Scientist: How does a nanobody grip a site where hydrophobic side chains lie among charged ones, spread over helix, strands and loops? The target is a bacterial DUF503 domain-containing protein.

Target sequence: MVVGSGLIELWIVESRSLKEKRGVLKRILQRTRNAFNVSIAEIGENDSWKRAKVGFCVVGNDTRYINGKVDHILSFIEDLQLAEILDSRIEIVSLSDAMPHVDDSAGKYGLE

Starting nanobody, numbered sequentially along the chain: EVQLVESGGGLVQPGRSLTLSCAASGFTVENTLLGWYRQAPGKQRELVAAIKGGSTLYADSVKGRFTISRDNAKNSIYLQMNSLRPEDTALYYCAAVERGAHRKTYWGQGTQVTVSS

The predicted pose of the binder on its target:
Amino acid sequence: MVVGSGLIELWIVESRSLKEKRGVLKRILQRTRNAFNVSIAEIGENDSWKRAKVGFCVVGNDTRYINGKVDHILSFIEDLQLAEILDSRIEIVSLSDAMPHVDDSAGKYGLE
Amino acid sequence: EVQLVESGGGLVQPGRSLTLSCAASGFTVENTLLGWYRQAPGKQRELVAAIKGGSTLYADSVKGRFTISRDNAKNSIYLQMNSLRPEDTALYYCAAVERGAHRKTYWGQGTQVTVSS
């Protein structure tokens, strides 16, 4: 099982109020959910009418496929032209079947 | 062959000023999302300021003290840091975000700013 997750920070350049920010963010989340089989939500406290943090995750069988899907989700959000992505942090985690002697097979995200 | 080269870091006393510069090559800074980030020892990297087109964004901790600017002719961005505090001590990075299907963030090597009495 491969899980791809991302944490992104958005700059909603045109926002002039908390209400405007929430409206734009709702649109981003809804359109992304409609386009992908993805779990996506606003993360953390929103103390700015211009910034938001968004977390998402996807699951699949193949690391290359999940990497491609994460990239596609990021590009889709950018192409909406509703916000700028200031930063993104991506983790790809491989979860093997549980066995009594299973070695730690988590890639660079699961190792020290 | 994108490169970002920071300069202007150093050791300064609290209350003093520094100007950081970031020279870009391999792309134009006009209409590019660029920013300054910093990382203090034992802390996560944080955004300090960003610029795109005519719009700017600042972290709350630096608002009113720091100013980001862009010079399209010199293909460079700057961070004017006034009223420096010990809490501003960090490694400062310039970053540029490439848009599109292969989104990528380019980072400079960083320039150290140390604010100490």

Colleague: All structures and outcomes here are computational estimates, not measurements. Initially, binder L33, A50, S55 and L57 surround W11 on a target strand. Binder K52, R45 and R103 form salt bridges with target E84, D87 and E78, respectively.

Scientist: What does K52->T/T56->S/V97->L do?

Colleague: It is predicted to be harmless. In CDR2, position 52 trades its bridge to target E84 for packing on W11, while L97 in CDR3 reaches target L86. New packing may offset the lost polar contacts.

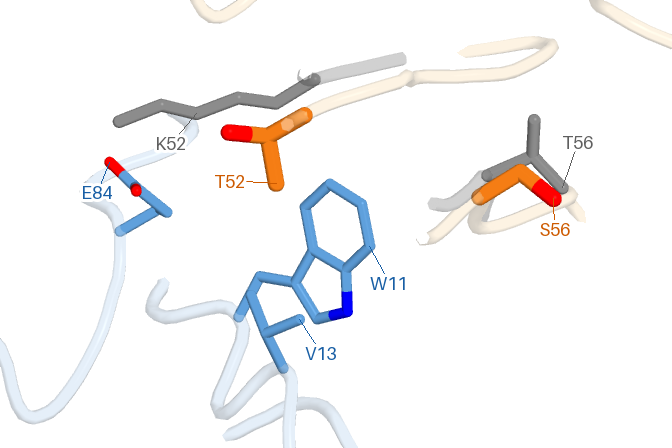
K52->T/T56->S near target W11, V13 and E84, with old side chains gray, new ones orange and target residues blue. Only one of the repeated predictions is pictured each time, with dashes for its possible hydrogen bonds; the text follows the consensus of the predictions, so the two can differ.

Scientist: And K52->P/R99->Y/R103->T?

Colleague: This is computed to be strongly unfavorable. No reliable pose emerges. Removing three positive side chains facing target E78 and E84 may matter, as may proline's rigidity, but the causes are inseparable.

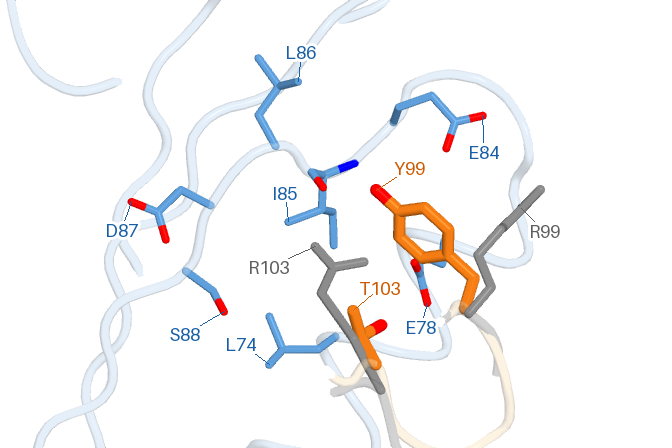
R99->Y/R103->T laid onto the parent's pose, near target E78, E84 and I85.

Scientist: What about I51->L/S55->D/R103->Q?

Colleague: The variant is predicted to be harmless. Binder D55 adds contact with target V13. Binder Q103 loses the bridge to target E78 but still hydrogen-bonds to the I85 backbone, suggesting that bridge is dispensable.

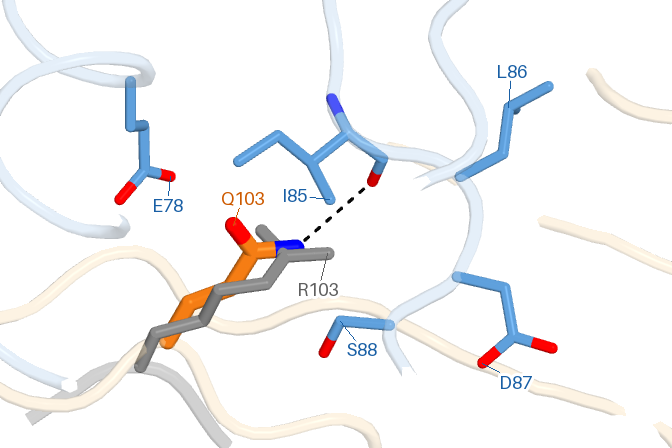
R103->Q beside target E78 and I85.

Scientist: How does K52->W/R99->K fare?

Colleague: It is computed to be neutral. Binder W52 lies against target W11 and hydrogen-bonds to E84. Binder K99 takes over the salt bridge to that glutamate, possibly compensating.

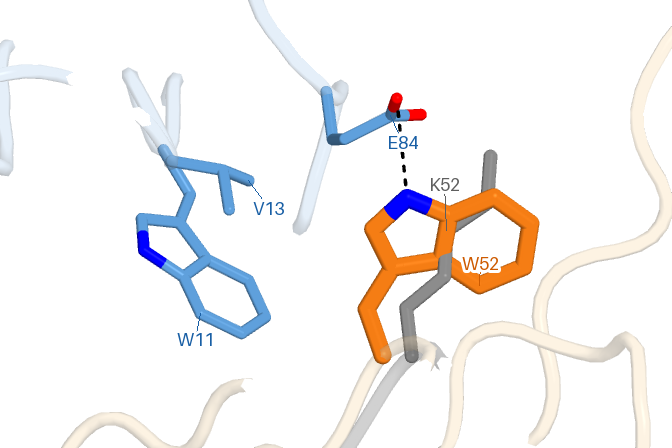
K52->W near target W11, V13 and E84.

Scientist: And T56->R/L57->I/R103->N?

Colleague: That is predicted to be harmless. Binder I57 keeps target W11 and R51 but loses K50 and L86, while binder R56 only grazes the surface. Binder N103 hydrogen-bonds to target E78, perhaps standing in for the salt bridge.

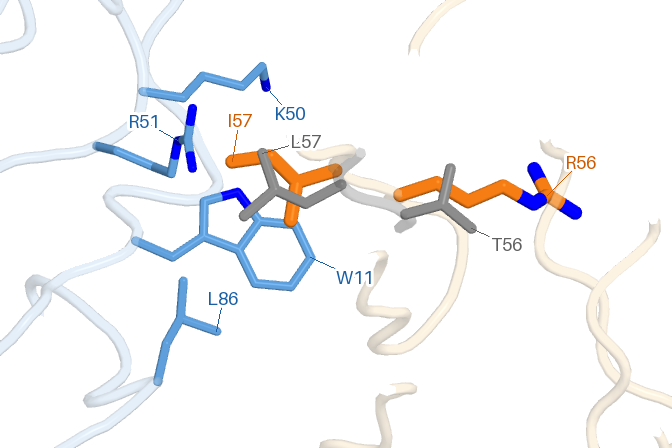
T56->R/L57->I near target W11, K50, R51 and L86.

Scientist: What happens with L33->V/K52->Y/G100->L?

Colleague: The computed effect is neutral. The smaller V33 in CDR1 loses target W11, which binder Y52 picks up. Position 100 gives up backbone hydrogen bonds to the target helix, perhaps balanced by new packing elsewhere.

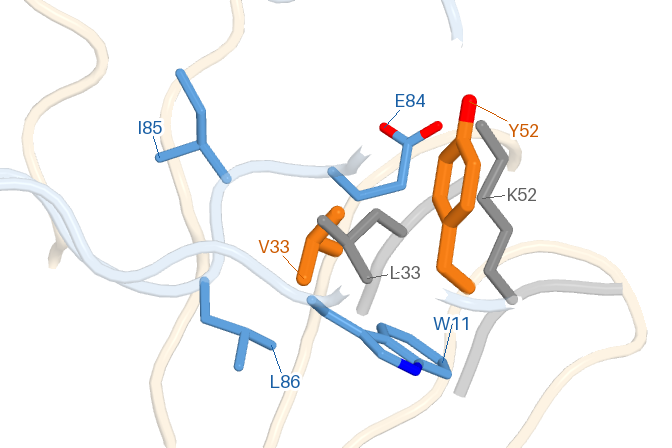
L33->V/K52->Y near target W11, E84 and L86.

Scientist: And I51->M/R99->K/R103->N?

Colleague: It is predicted to be harmless, so the starting design remains the parent sequence. Binder K99 only brushes target E78, and binder N103 has no stable partner. The contacts don't explain why these losses are tolerated.

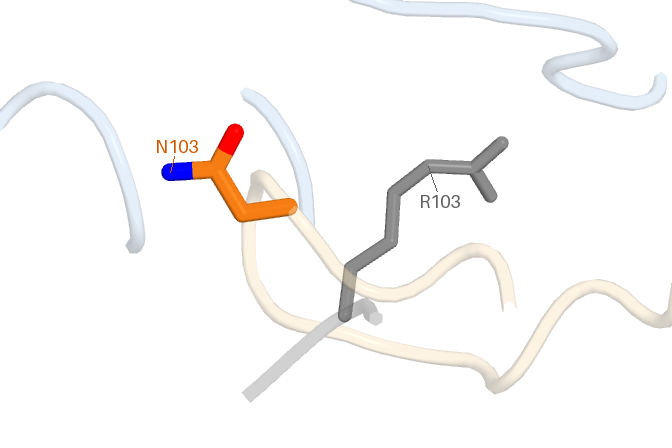
R103->N, with the old binder laid onto the new pose.

Scientist: What about H102->F/K104->F?

Colleague: This is predicted to be very helpful, and it becomes the parent sequence. Neither CDR3 position had a steady contact before. Now the pose shifts: binder F102 nestles against target L74, S75, E78 and I85, between helix and strand, and its backbone hydrogen-bonds to target S88. Binder F104 covers target L86. Burying nonpolar surface under both rings probably outweighs the hydrogen bonds lost elsewhere, though this variant cannot divide the credit.

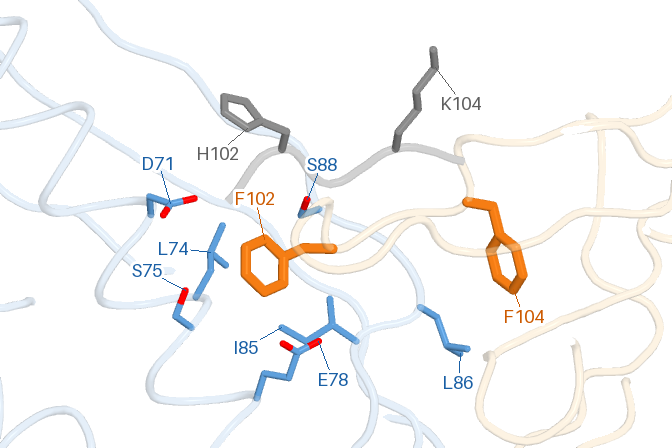
H102->F/K104->F near target L74, I85, L86 and S88, with the old binder laid onto the new pose.

Scientist: From that parent, what does G54->E/S55->Y/R103->G do?

Colleague: It is computed to be unfavorable, even though binder Y55 extends from target W11 to V13 and E14. Binder E54 finds no partner, and position 103 was already marginal in this pose. The contacts offer no clear cause, though a more negative binder may suit this acidic site poorly.

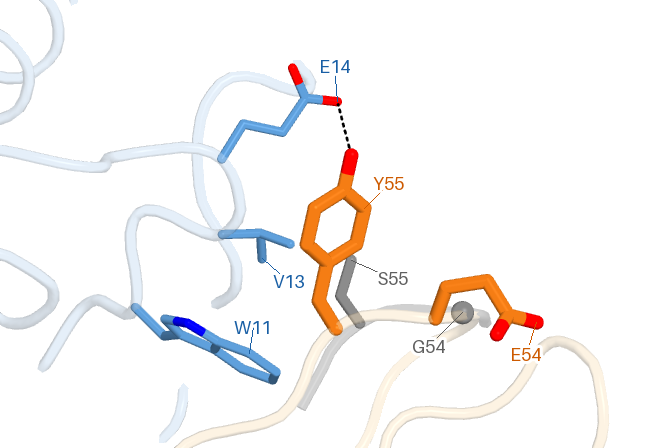
G54->E/S55->Y near target W11, V13 and E14.

Scientist: And G100->E/R103->E?

Colleague: The pair is predicted to be very harmful. Binder E100 makes no lasting contact, and binder E103 sits near target D87. Repulsion between carboxylates is a plausible cause.

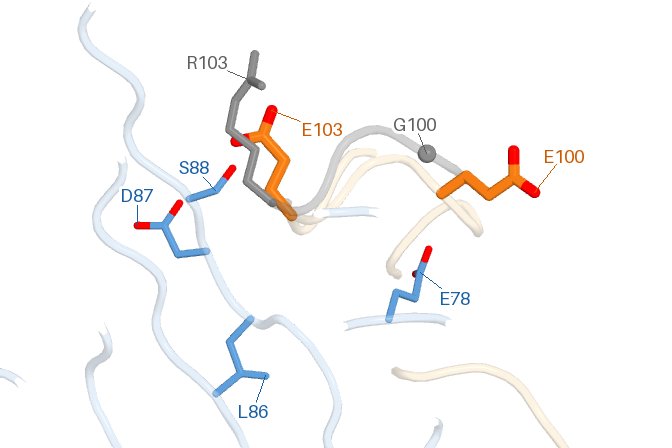
G100->E/R103->E near target E78 and D87.

Scientist: How about K52->H/S55->W/F102->A?

Colleague: That is computed to be strongly unfavorable, with no dependable pose to inspect. Alanine lacks the ring that lay against the target helix, and histidine is a poor salt-bridge partner for target E84. Either could contribute.

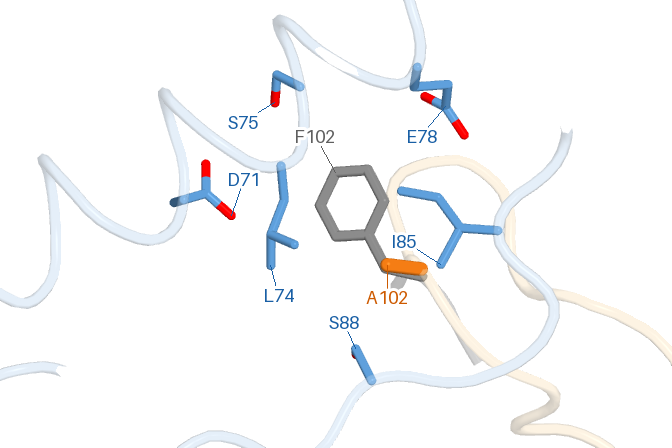
F102->A laid onto the parent's pose, near target L74, E78 and I85.

Scientist: And T56->F/F102->V/R103->N?

Colleague: It is predicted to be very harmful. The pose moves, binder V102 holds none of phenylalanine's contacts, and the other new side chains only skim the target. Valine may be too short, despite being hydrophobic.

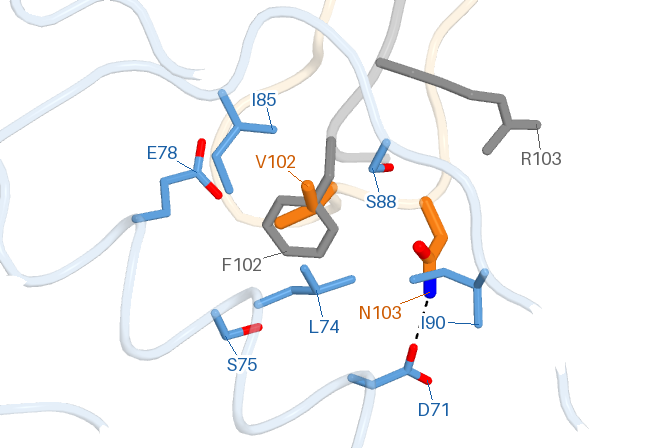
F102->V/R103->N near target D71, L74 and I85.

Scientist: What does S55->R/A101->E/F102->H give?

Colleague: The result is computed to be unfavorable. Yet binder R55 bridges to target E14, and binder H102 keeps the ring's packing while adding hydrogen bonds to target S75 and E78. Burying a more polar ring may carry a cost, as may putting binder E101 near target E78.

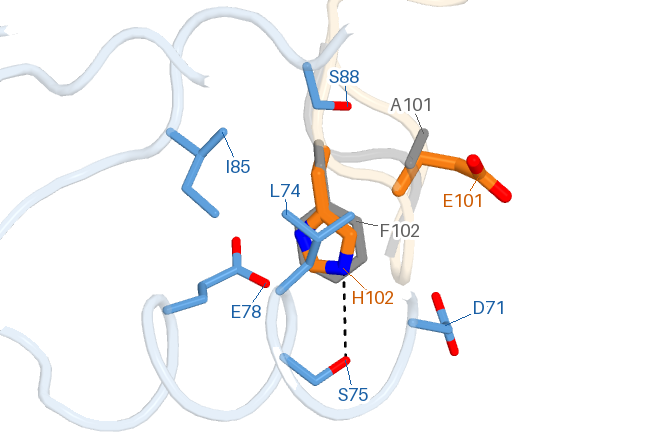
A101->E/F102->H near target L74, S75 and E78.

Scientist: And S55->Y/V97->K/R103->G?

Colleague: This is predicted to be helpful and is carried forward as the parent sequence. Where binder V97 had no steady partner, K97 bridges target E78 and E84. Binder Y55 spreads over target W11, V13 and E14. The unfavorable G54->E variant shared the other two mutations, so the difference points to gaining K97, avoiding E54, or both.

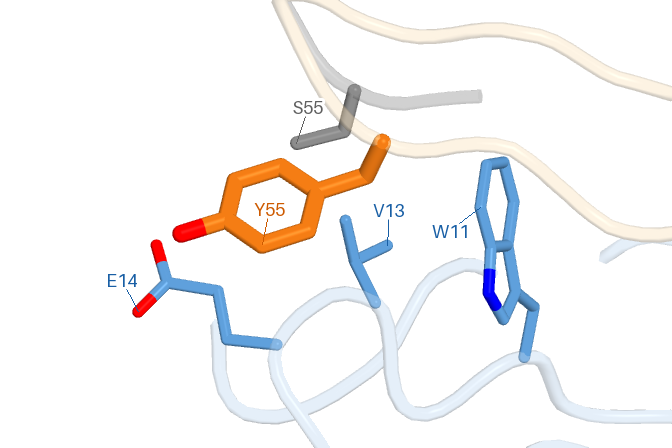
S55->Y beside target W11, V13 and E14.

Scientist: What about Y55->R/F102->H/F104->K?

Colleague: It is computed to be strongly unfavorable. Binder H102 leaves the helix for target I90, binder K104 loses target L86, and binder K97 loses its bridge to target E78. A new bridge from binder R55 to target E14 apparently cannot make up for these losses.

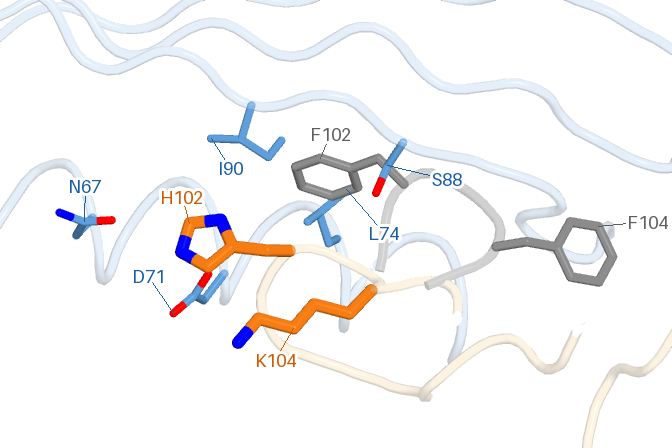
F102->H/F104->K near target L74, S88 and I90, with the old binder laid onto the new pose.

Scientist: And R99->S/G103->R?

Colleague: That is predicted to be harmful. Binder R103 gains a bridge to target D71, but binder F102 loses target I85 and its hydrogen bond to S88. Arginine sat here in earlier parents, so any disturbance probably depends on context. Position 99 has no steady contact either way, though its lost charge could matter.

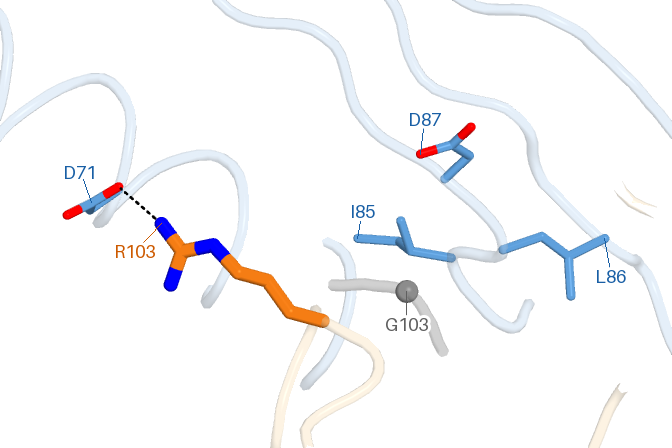
G103->R near target D71, I85 and D87.

Scientist: Which design comes out best overall?

Colleague: The one carrying S55->Y/V97->K/H102->F/R103->G/K104->F, computed to be far more favorable than the start, with a confidently predicted interface.

Final sequence: EVQLVESGGGLVQPGRSLTLSCAASGFTVENTLLGWYRQAPGKQRELVAAIKGGYTLYADSVKGRFTISRDNAKNSIYLQMNSLRPEDTALYYCAAKERGAFGFTYWGQGTQVTVSS

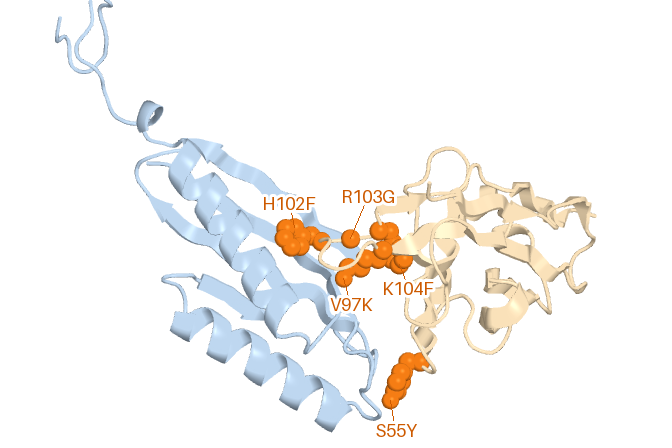
The final complex, with the target pale blue, the binder pale orange and side chains that differ from the start as orange spheres.

Scientist: So what does this target want from a binder?

Colleague: The predictions favor phenylalanine at binder 102, between the target helix and I85, and another at binder 104 over target L86. They favor lysines at binder 52 and 97 facing target E84, the latter also reaching E78. Binder L33, A50, Y55 and L57 supply a largely nonpolar cradle for target W11, and glycine suffices at binder 103.

They disfavor small or polar replacements at binder 102 and added acidic residues in the shifted pose, especially near target D87, although those mutations always came with others. An extra salt bridge appears to be a poor trade when the aromatic packing suffers.